# Mutating a nanobody against the toxin RelE

The target is RelE, the toxin of an addiction module from Alphaproteobacteria, and the binder is a nanobody numbered sequentially along its chain.

Target sequence: MKAQWTIVLTESSIKEINKMGKSENERIQRFLYEKLLGSDDPRIFGKKLTGPLHQFWSYRVGDYRIISKIKDDVLTIIVVRVGHRKDVYEQEITH

Starting nanobody: EVQLQASGGGLVQPGGSLRLSCAASGIGIRFLVMSWYRQAPGKQREVVATIRQSGSTSYQDSVEGRFTISRDMAKNTVYLQMNSLKPEDTAVYFCNARLAEYSENQYWGQGTQVTVSS

Predicted starting complex, target first:
């Protein structure tokens, strides 16, 4: 049976997405619903982070990164940050 | 910024039907928990129907079987189909969006009036 995943965005991640230009905003959202929601395992498109961020996964969309926490017990992907690759790993993640 | 615009209200006789629409912008509705609320004069605002990111729905007991919440991803719009309307359904109806259990912020649309009277 195919797993049915849900994506939840944080208020900060929505703010970050809406600060982008229109085309980048659309690319980020399309990645979320076409790749992550369309897959049986959201991990195959991402990279598990190490160190202090070890409980998070990173996804690449152009120069942007989507930082997420994956909760298998409720089949939920929580998008906690979206940002440019230069900035996204240096800011504190609060959720 | 997430913005919601509700429409489709009106005057209808008992037993009639209306379909409310809530157009969202700023983010796709597949990422939101969407609800319809209503507020009658002198009463507190109450939730009527909810559709979650998974597509699962829930309804207030008094409207279950008569109202149906649905969504159109392509139009980024949530609907409330209201059938078998009764005078007690008279209220201002509001659409609402939430991010999930760990978001305390909600987004509200302006209300649309529904009046059920003979």
């Amino acid at each position: 049976m195919k797993a049915q995943w849900t994506i939840v965005l944080t208020e900060s991640s929505i703010k970050e997405i809406n600060k982008m230009g229109k085309s980048e905003n659309e690319r980020i959202q399309r990645f979320l619903y076409e790749k992550l929601l369309g897959s049986d395992d959201p991990r195959i498109f991402g990279k598990k982070l190490t160190g202090p961020l070890h409980q998070f996964w990173s996804y690449r969309v152009g120069d942007y990164r989507i930082i997420s926490k994956i909760k298998d017990d409720v089949l939920t992907i929580i998008v906690v940050r979206v940002g440019h690759r230069k900035d996204v790993y240096e800011q504190e993640i609060t959720h | 910024e997430v913005q919601l615009q509700a429409s489709g209200g009106g005057l209808v006789q008992p037993g009639g039907s209306l379909r409310l629409s809530c157009a969202a912008s700023g983010i796709g509705i597949r990422f939101l928990v969407m609800s319809w609320y209503r507020q009658a004069p002198g009463k507190q605002r109450e939730v009527v129907a909810t559709i979650r990111q998974s597509g699962s729905t829930s309804y207030q007991d008094s409207v279950e079987g008569r109202f149906t919440i649905s969504r159109d991803m392509a139009k980024n719009t949530v609907y409330l189909q209201m059938n078998s309307l009764k005078p007690e359904d008279t209220a201002v109806y509001f659409c609402n969006a939430r991010l999930a259990e760990y978001s305390e912020n909600q987004y509200w649309g302006q209300g649309t009036q529904v009046t059920v009277s003979s």

The site combines a target strand, running through T6 to L9, with helical stretches that carry E11, I14 and N18 and, further along, Q29, L32 and Y33. At the start, the nanobody's CDR1 reaches both strand and helices, CDR2 lies near T6, and CDR3 meets the region from V8 to I14.

Each effect reflects how a structure prediction model rates the interface, so structures and outcomes alike are computed, not measured. Every mutant is compared with the template, meaning the best design so far. Mutations always refer to nanobody residues.

## R30K

With R30K in CDR1, the modelled interface deteriorates. The nanobody's R30 packs against target Y33, whereas the lysine mutant has no reliable pose. Both side chains are positive, so charge alone seems insufficient. Arginine's flat guanidinium group may suit an aromatic neighbour better than lysine's compact amine does. Arginine stays.

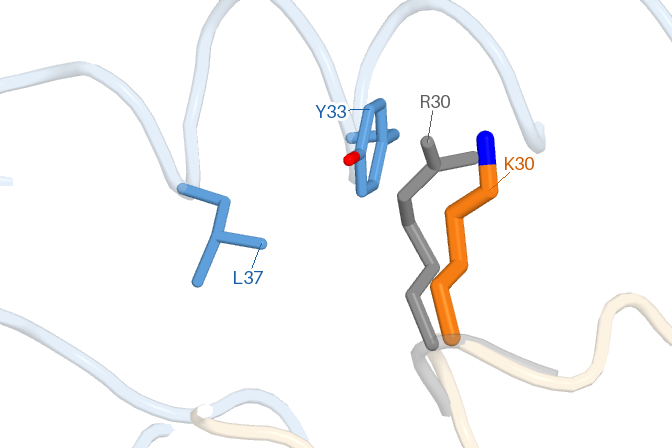
R30K beside target Y33 and L37, with the old side chain gray, the new one orange and target residues blue. The close-ups each come from a single predicted structure, whose polar contacts are dashed; the discussion ignores those that don't recur across predictions.

## I27L

I27L, also in CDR1, leaves the modelled interface about the same. Isoleucine lies against target L9 and Q29, and leucine keeps L9 while exchanging Q29 for I14. Elsewhere, the backbone hydrogen bond between nanobody S54 and target Q4 disappears. Either aliphatic shape appears acceptable on this nonpolar surface, and the template keeps I27.

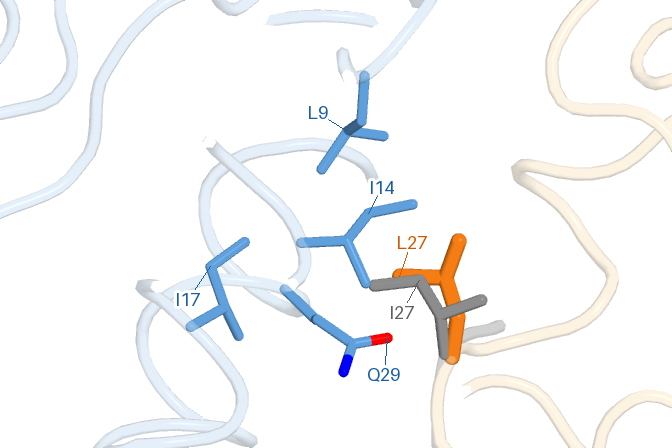
I27L with target L9, I14, I17 and Q29.

## F31Y

The CDR1 mutation F31Y makes the modelled interface deteriorate. F31 nestles among target I7, L9, Q29, L32 and Y33, spanning strand and helix. With tyrosine, no dependable binding arrangement emerges. The only addition is a hydroxyl, which may lack room or a hydrogen-bonding partner in this largely hydrophobic pocket. The mutation is dropped.

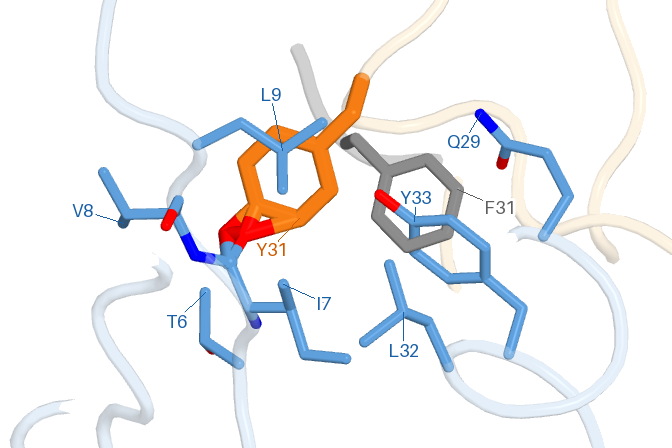
F31Y among target T6, I7, V8, L9, Q29, L32 and Y33.

## I27N

The modelled interface deteriorates with I27N. Isoleucine's packing on target L9 and Q29 gives way to a complex whose pose is uncertain. Asparagine is not far from isoleucine in size, but its amide is costly to remove from water. Since leucine is tolerated, polarity is the likely problem, and I27 remains.

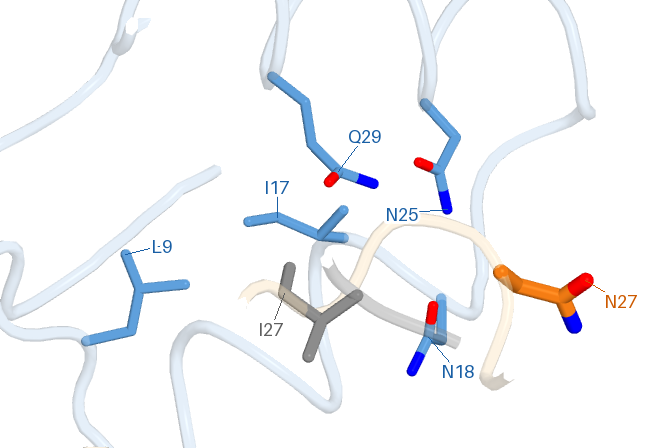
I27N laid onto the template's pose, with target L9, I17, N18, N25 and Q29.

## L99A

L99A in CDR3 improves the modelled interface by a wide margin. Leucine presses on target T10, E11 and I14, while alanine retains only E11.

The surrounding contacts rearrange. Nanobody G26 switches its backbone hydrogen bond from target N18 to Q29, nanobody N105 gains a backbone hydrogen bond with target E11, and nanobody Q53 reaches target V8. The nanobody's V2 leaves target I14, and its I27 leaves target Q29. A plausible reading is that leucine props the partners apart, and trimming it lets the loops settle. This mutant becomes the template.

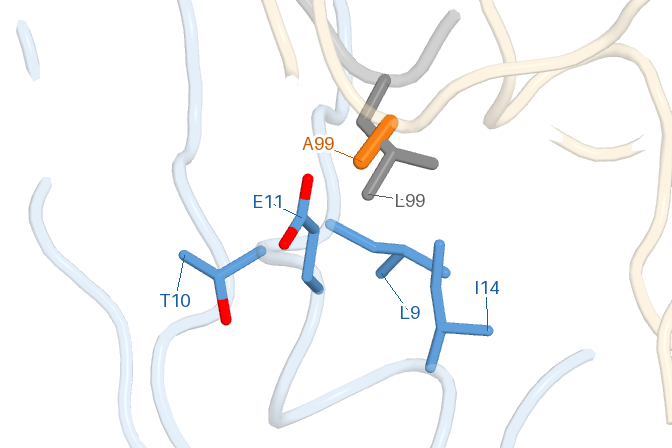
L99A next to target L9, T10, E11 and I14.

## G28F

Introducing G28F into CDR1 greatly improves the modelled interface. Glycine offers only a backbone hydrogen bond to target Q29. Phenylalanine preserves that bond and lays its ring against the target's Q29, R30 and Y33, probably covering helix surface that glycine leaves bare.

Nearby, nanobody G26 gains a backbone hydrogen bond to target N25, and nanobody R30 reaches target L37. Some of the previous contacts fade, including the packing of nanobody Q53 and A99 and the backbone bond of N105. The template now carries G28F+L99A.

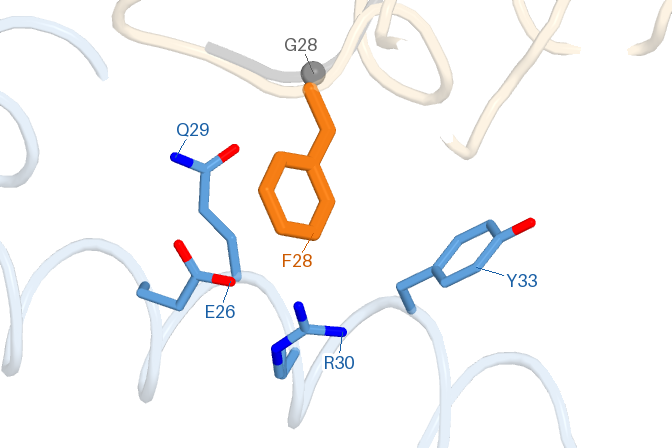
G28F with target E26, Q29, R30 and Y33.

## A99L

Restoring leucine through A99L makes the modelled interface deteriorate sharply. Alanine only grazes target V8, L9, E11 and I14, while leucine packs on E11 and I14. However, nanobody G26 loses its backbone hydrogen bonds to target N25 and Q29, and nanobody I27 loses target I17. Bulk in CDR3 appears to disturb the seating of CDR1, even with F28 present. A99 is retained.

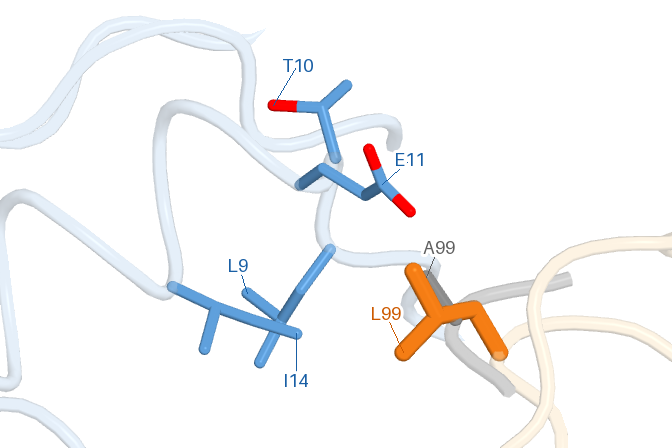
A99L against target L9, T10, E11 and I14.

## I27Y

For I27Y, the modelled interface deteriorates markedly. In this template, isoleucine rests on target L9, I14 and I17. Tyrosine keeps those partners, extends to N18 and Q29, and hydrogen-bonds to N18 and the I14 backbone.

The losses lie elsewhere: nanobody G26, M73 and N105 give up interactions with target N25, Y33 and E11, respectively. The larger ring may make its own contacts by displacing the rest of the binder, so a well-connected residue need not mean a better interface. The template is unchanged.

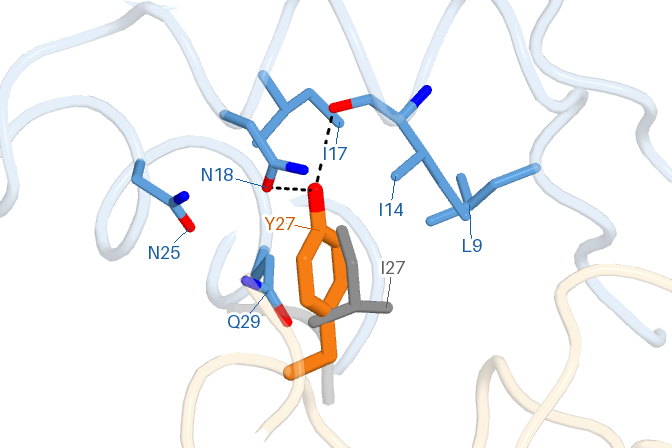
I27Y with target L9, I14, I17, N18, N25 and Q29.

## S54P

S54P in CDR2 causes the modelled interface to deteriorate severely. Serine only brushes target T6, proline makes no consistent contact, and nanobody F28 loses its packing on target Y33. So marginal a contact at position 54 hardly explains the size of the effect. Proline restricts the backbone and lacks an amide hydrogen, so it may reshape the loop. Serine is kept.

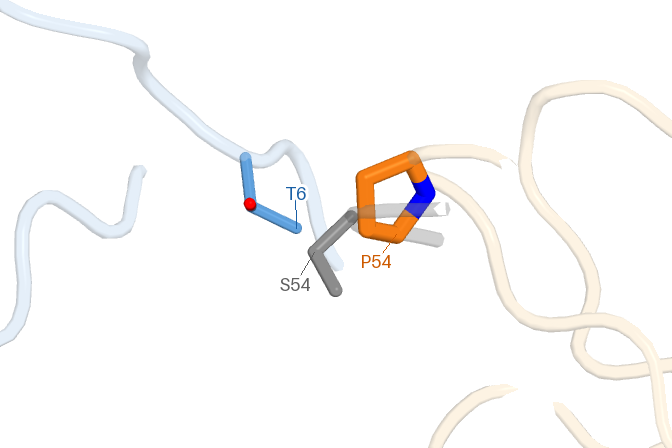
S54P near target T6.

## A100N

The modelled interface is essentially unchanged by A100N in CDR3. Alanine makes glancing contact with target V8, and asparagine has no lasting partner. This side chain probably sits at the rim, where a polar group can stay in water. The mutation is not carried forward.

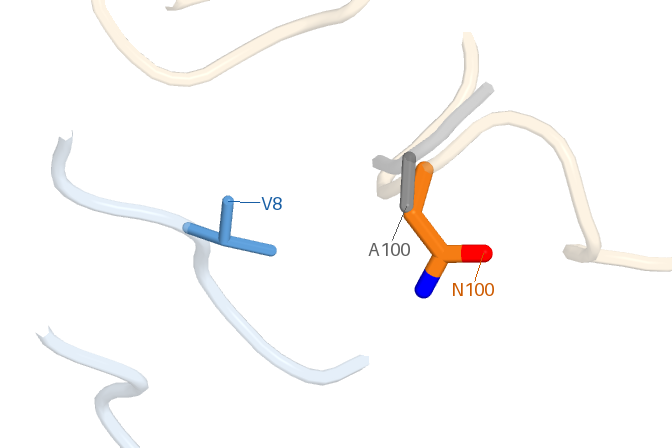
A100N near target V8.

## F31H

With F31H, the modelled interface deteriorates steeply. Phenylalanine fills the pocket formed by target I7, L9, Q29, L32 and Y33, but the histidine mutant cannot be placed with confidence. Histidine is aromatic, yet smaller and more polar. Together with tyrosine, it suggests that the pocket accepts polar ring groups poorly. F31 stays.

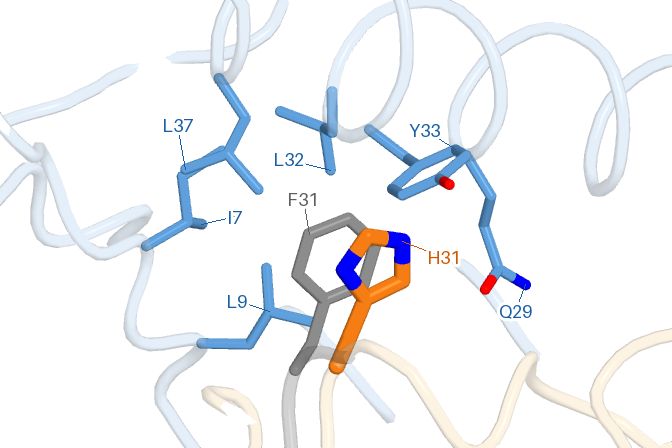
F31H among target I7, L9, Q29, L32, Y33 and L37.

## A99W

A99W leads the modelled interface to deteriorate drastically. Alanine sits lightly by target V8, L9, E11 and I14, while tryptophan yields no trustworthy pose. If leucine already crowds this spot, a rigid indole should be harder still to accommodate. The template keeps alanine.

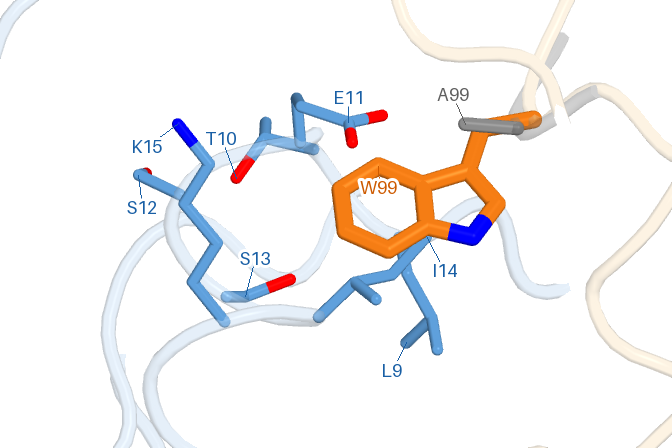
A99W laid onto the template's pose, with target L9, T10, E11, S12, S13, I14 and K15.

## N105I

N105I in CDR3 makes little difference to the modelled interface. Asparagine both packs on target E11 and hydrogen-bonds to it, and isoleucine keeps only the packing. That hydrogen bond seems dispensable, perhaps because water can satisfy the glutamate just as well. With nothing gained, N105 remains.

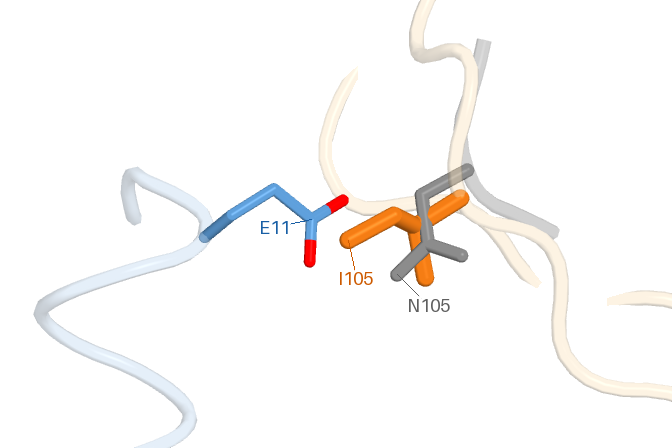
N105I beside target E11.

## N105D

The modelled interface also holds steady with N105D. Like asparagine, aspartate packs on target E11, though its hydrogen bond to that residue now involves the backbone. It forms a salt bridge with target K15 but brings its negative charge close to E11. Nanobody S103 and E104 pick up contacts with E11 too. Attraction and repulsion may roughly cancel, and the mutation is not adopted.

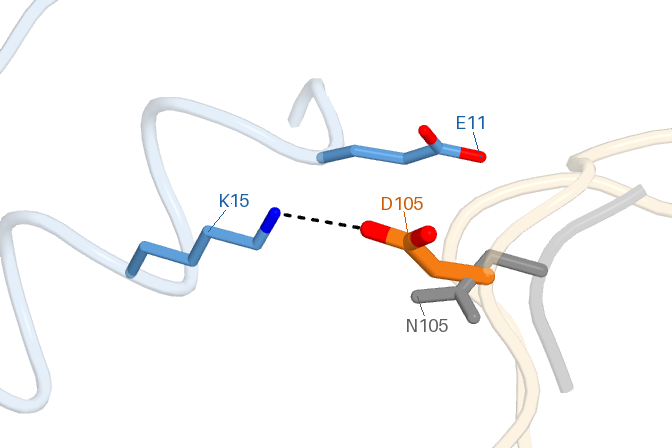
N105D with target E11 and K15.

## F28L

F28L makes the modelled interface deteriorate. Leucine preserves the backbone hydrogen bond to target Q29 and the packing on Q29 and Y33, but misses the target's R30. The nanobody's own R30 also loses target L37, and its framework residue M73 loses target Y33. Leucine seems an incomplete substitute for a broad, flat ring on this helix, so F28 is retained.

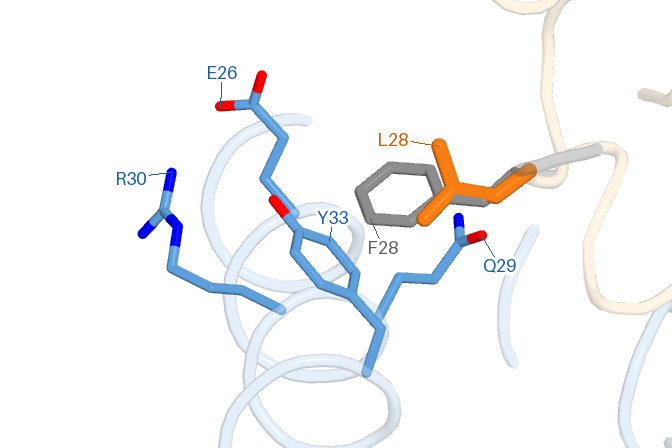
F28L with target E26, Q29, R30 and Y33.

## A99I

Under A99I, the modelled interface deteriorates strongly. Alanine's faint contacts become firm packing on target L9, T10, E11 and I14, while nanobody M73 parts from target Y33. As with leucine and tryptophan, excess volume is the likely cause: filling this spot may shift the binder away from a better overall fit. A99 stays in place.

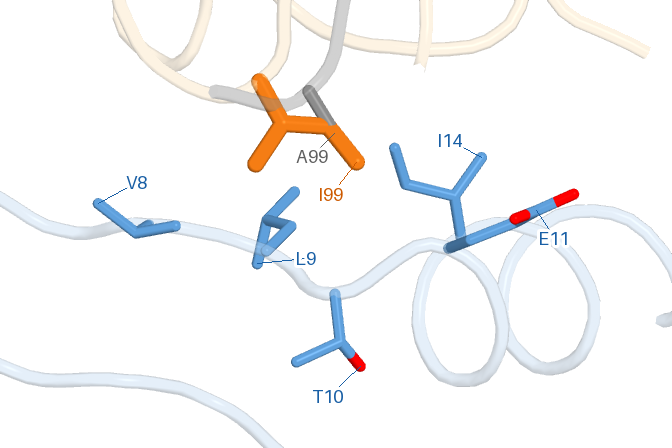
A99I against target V8, L9, T10, E11 and I14.

## F31L

The modelled interface deteriorates substantially with F31L. Of phenylalanine's partners, leucine holds target Q29 and L32 but loses I7, L9 and Y33. Nanobody Y107 gains packing on target I14, while nanobody G26, R30 and M73 lose their hold on target N25, L37 and Y33, respectively. Hydrophobicity alone appears insufficient, since leucine does not bridge helix and strand. The template keeps F31.

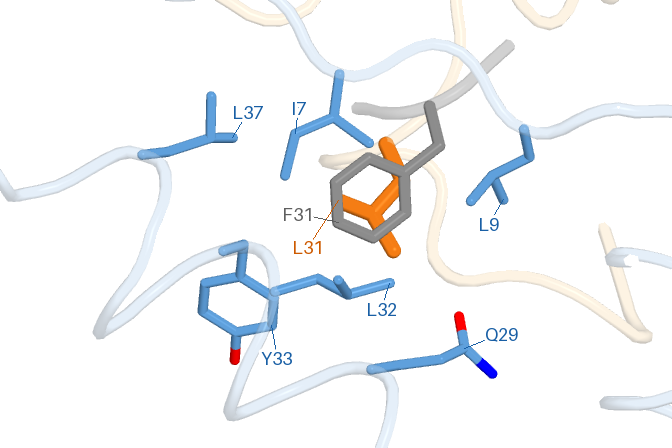
F31L among target I7, L9, Q29, L32, Y33 and L37.

## F28I

F28I makes the modelled interface deteriorate heavily. Phenylalanine lies on target Q29, R30 and Y33, whereas isoleucine ends up against target I14 and I17, without the backbone hydrogen bond to Q29. The hydrogen bonds from nanobody G26 to target N25 and from nanobody N105 to target E11 also vanish. Branching close to the backbone may favor a different loop placement, which could explain why isoleucine fares worse than leucine. The mutation is discarded.

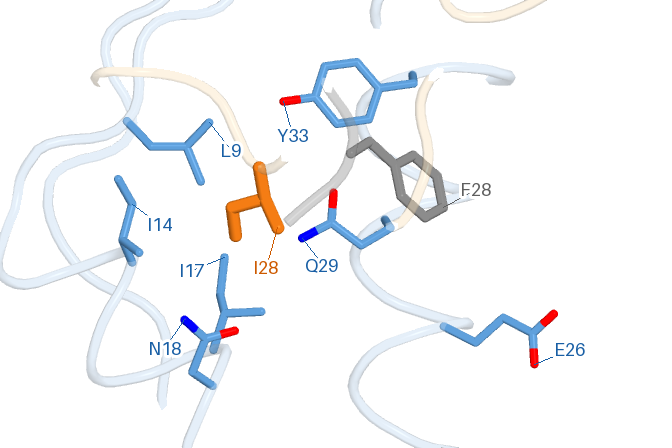
F28I with target L9, I14, I17, N18, E26, Q29 and Y33.

## The resulting design

The best design overall is G28F+L99A. Its modelled interface is confidently predicted and greatly improved over the start.

Final nanobody: EVQLQASGGGLVQPGGSLRLSCAASGIFIRFLVMSWYRQAPGKQREVVATIRQSGSTSYQDSVEGRFTISRDMAKNTVYLQMNSLKPEDTAVYFCNARAAEYSENQYWGQGTQVTVSS

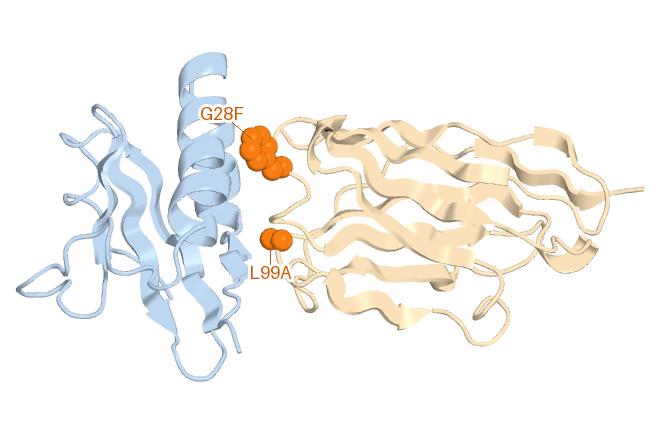
The whole final complex, with the target pale blue, the nanobody pale orange and the side chains that differ from the start as orange spheres.

## What RelE wants from a binder

The predictions favor an interface carried mainly by CDR1. Nanobody F31 spans the pocket between target I7 and L9 on the strand and Q29, L32 and Y33 on the helix, and neither a more polar ring nor leucine replaces it. Position 28 does best with phenylalanine, lying across the target's Q29, R30 and Y33. Position 27 suits a medium aliphatic side chain facing target L9, I14 and I17, and position 30 prefers arginine to lysine beside target Y33. Backbone hydrogen bonds from nanobody G26 and F28 to the target's N25–Q29 stretch, along with framework M73 on target Y33, support this arrangement.

In CDR3, the predictions favor a small side chain at position 99, with alanine the best of those tried. Nanobody N105 and Y107 hydrogen-bond to target E11, although position 105 tolerates the substitutions tested, as does position 100.

The changes predicted to be unfavorable are bulk at 99, asparagine or tyrosine at 27, aliphatic replacements for either CDR1 phenylalanine, polar rings at 31, lysine at 30 and proline at 54. Added contacts appear to help only when the rest of the binder can stay well seated.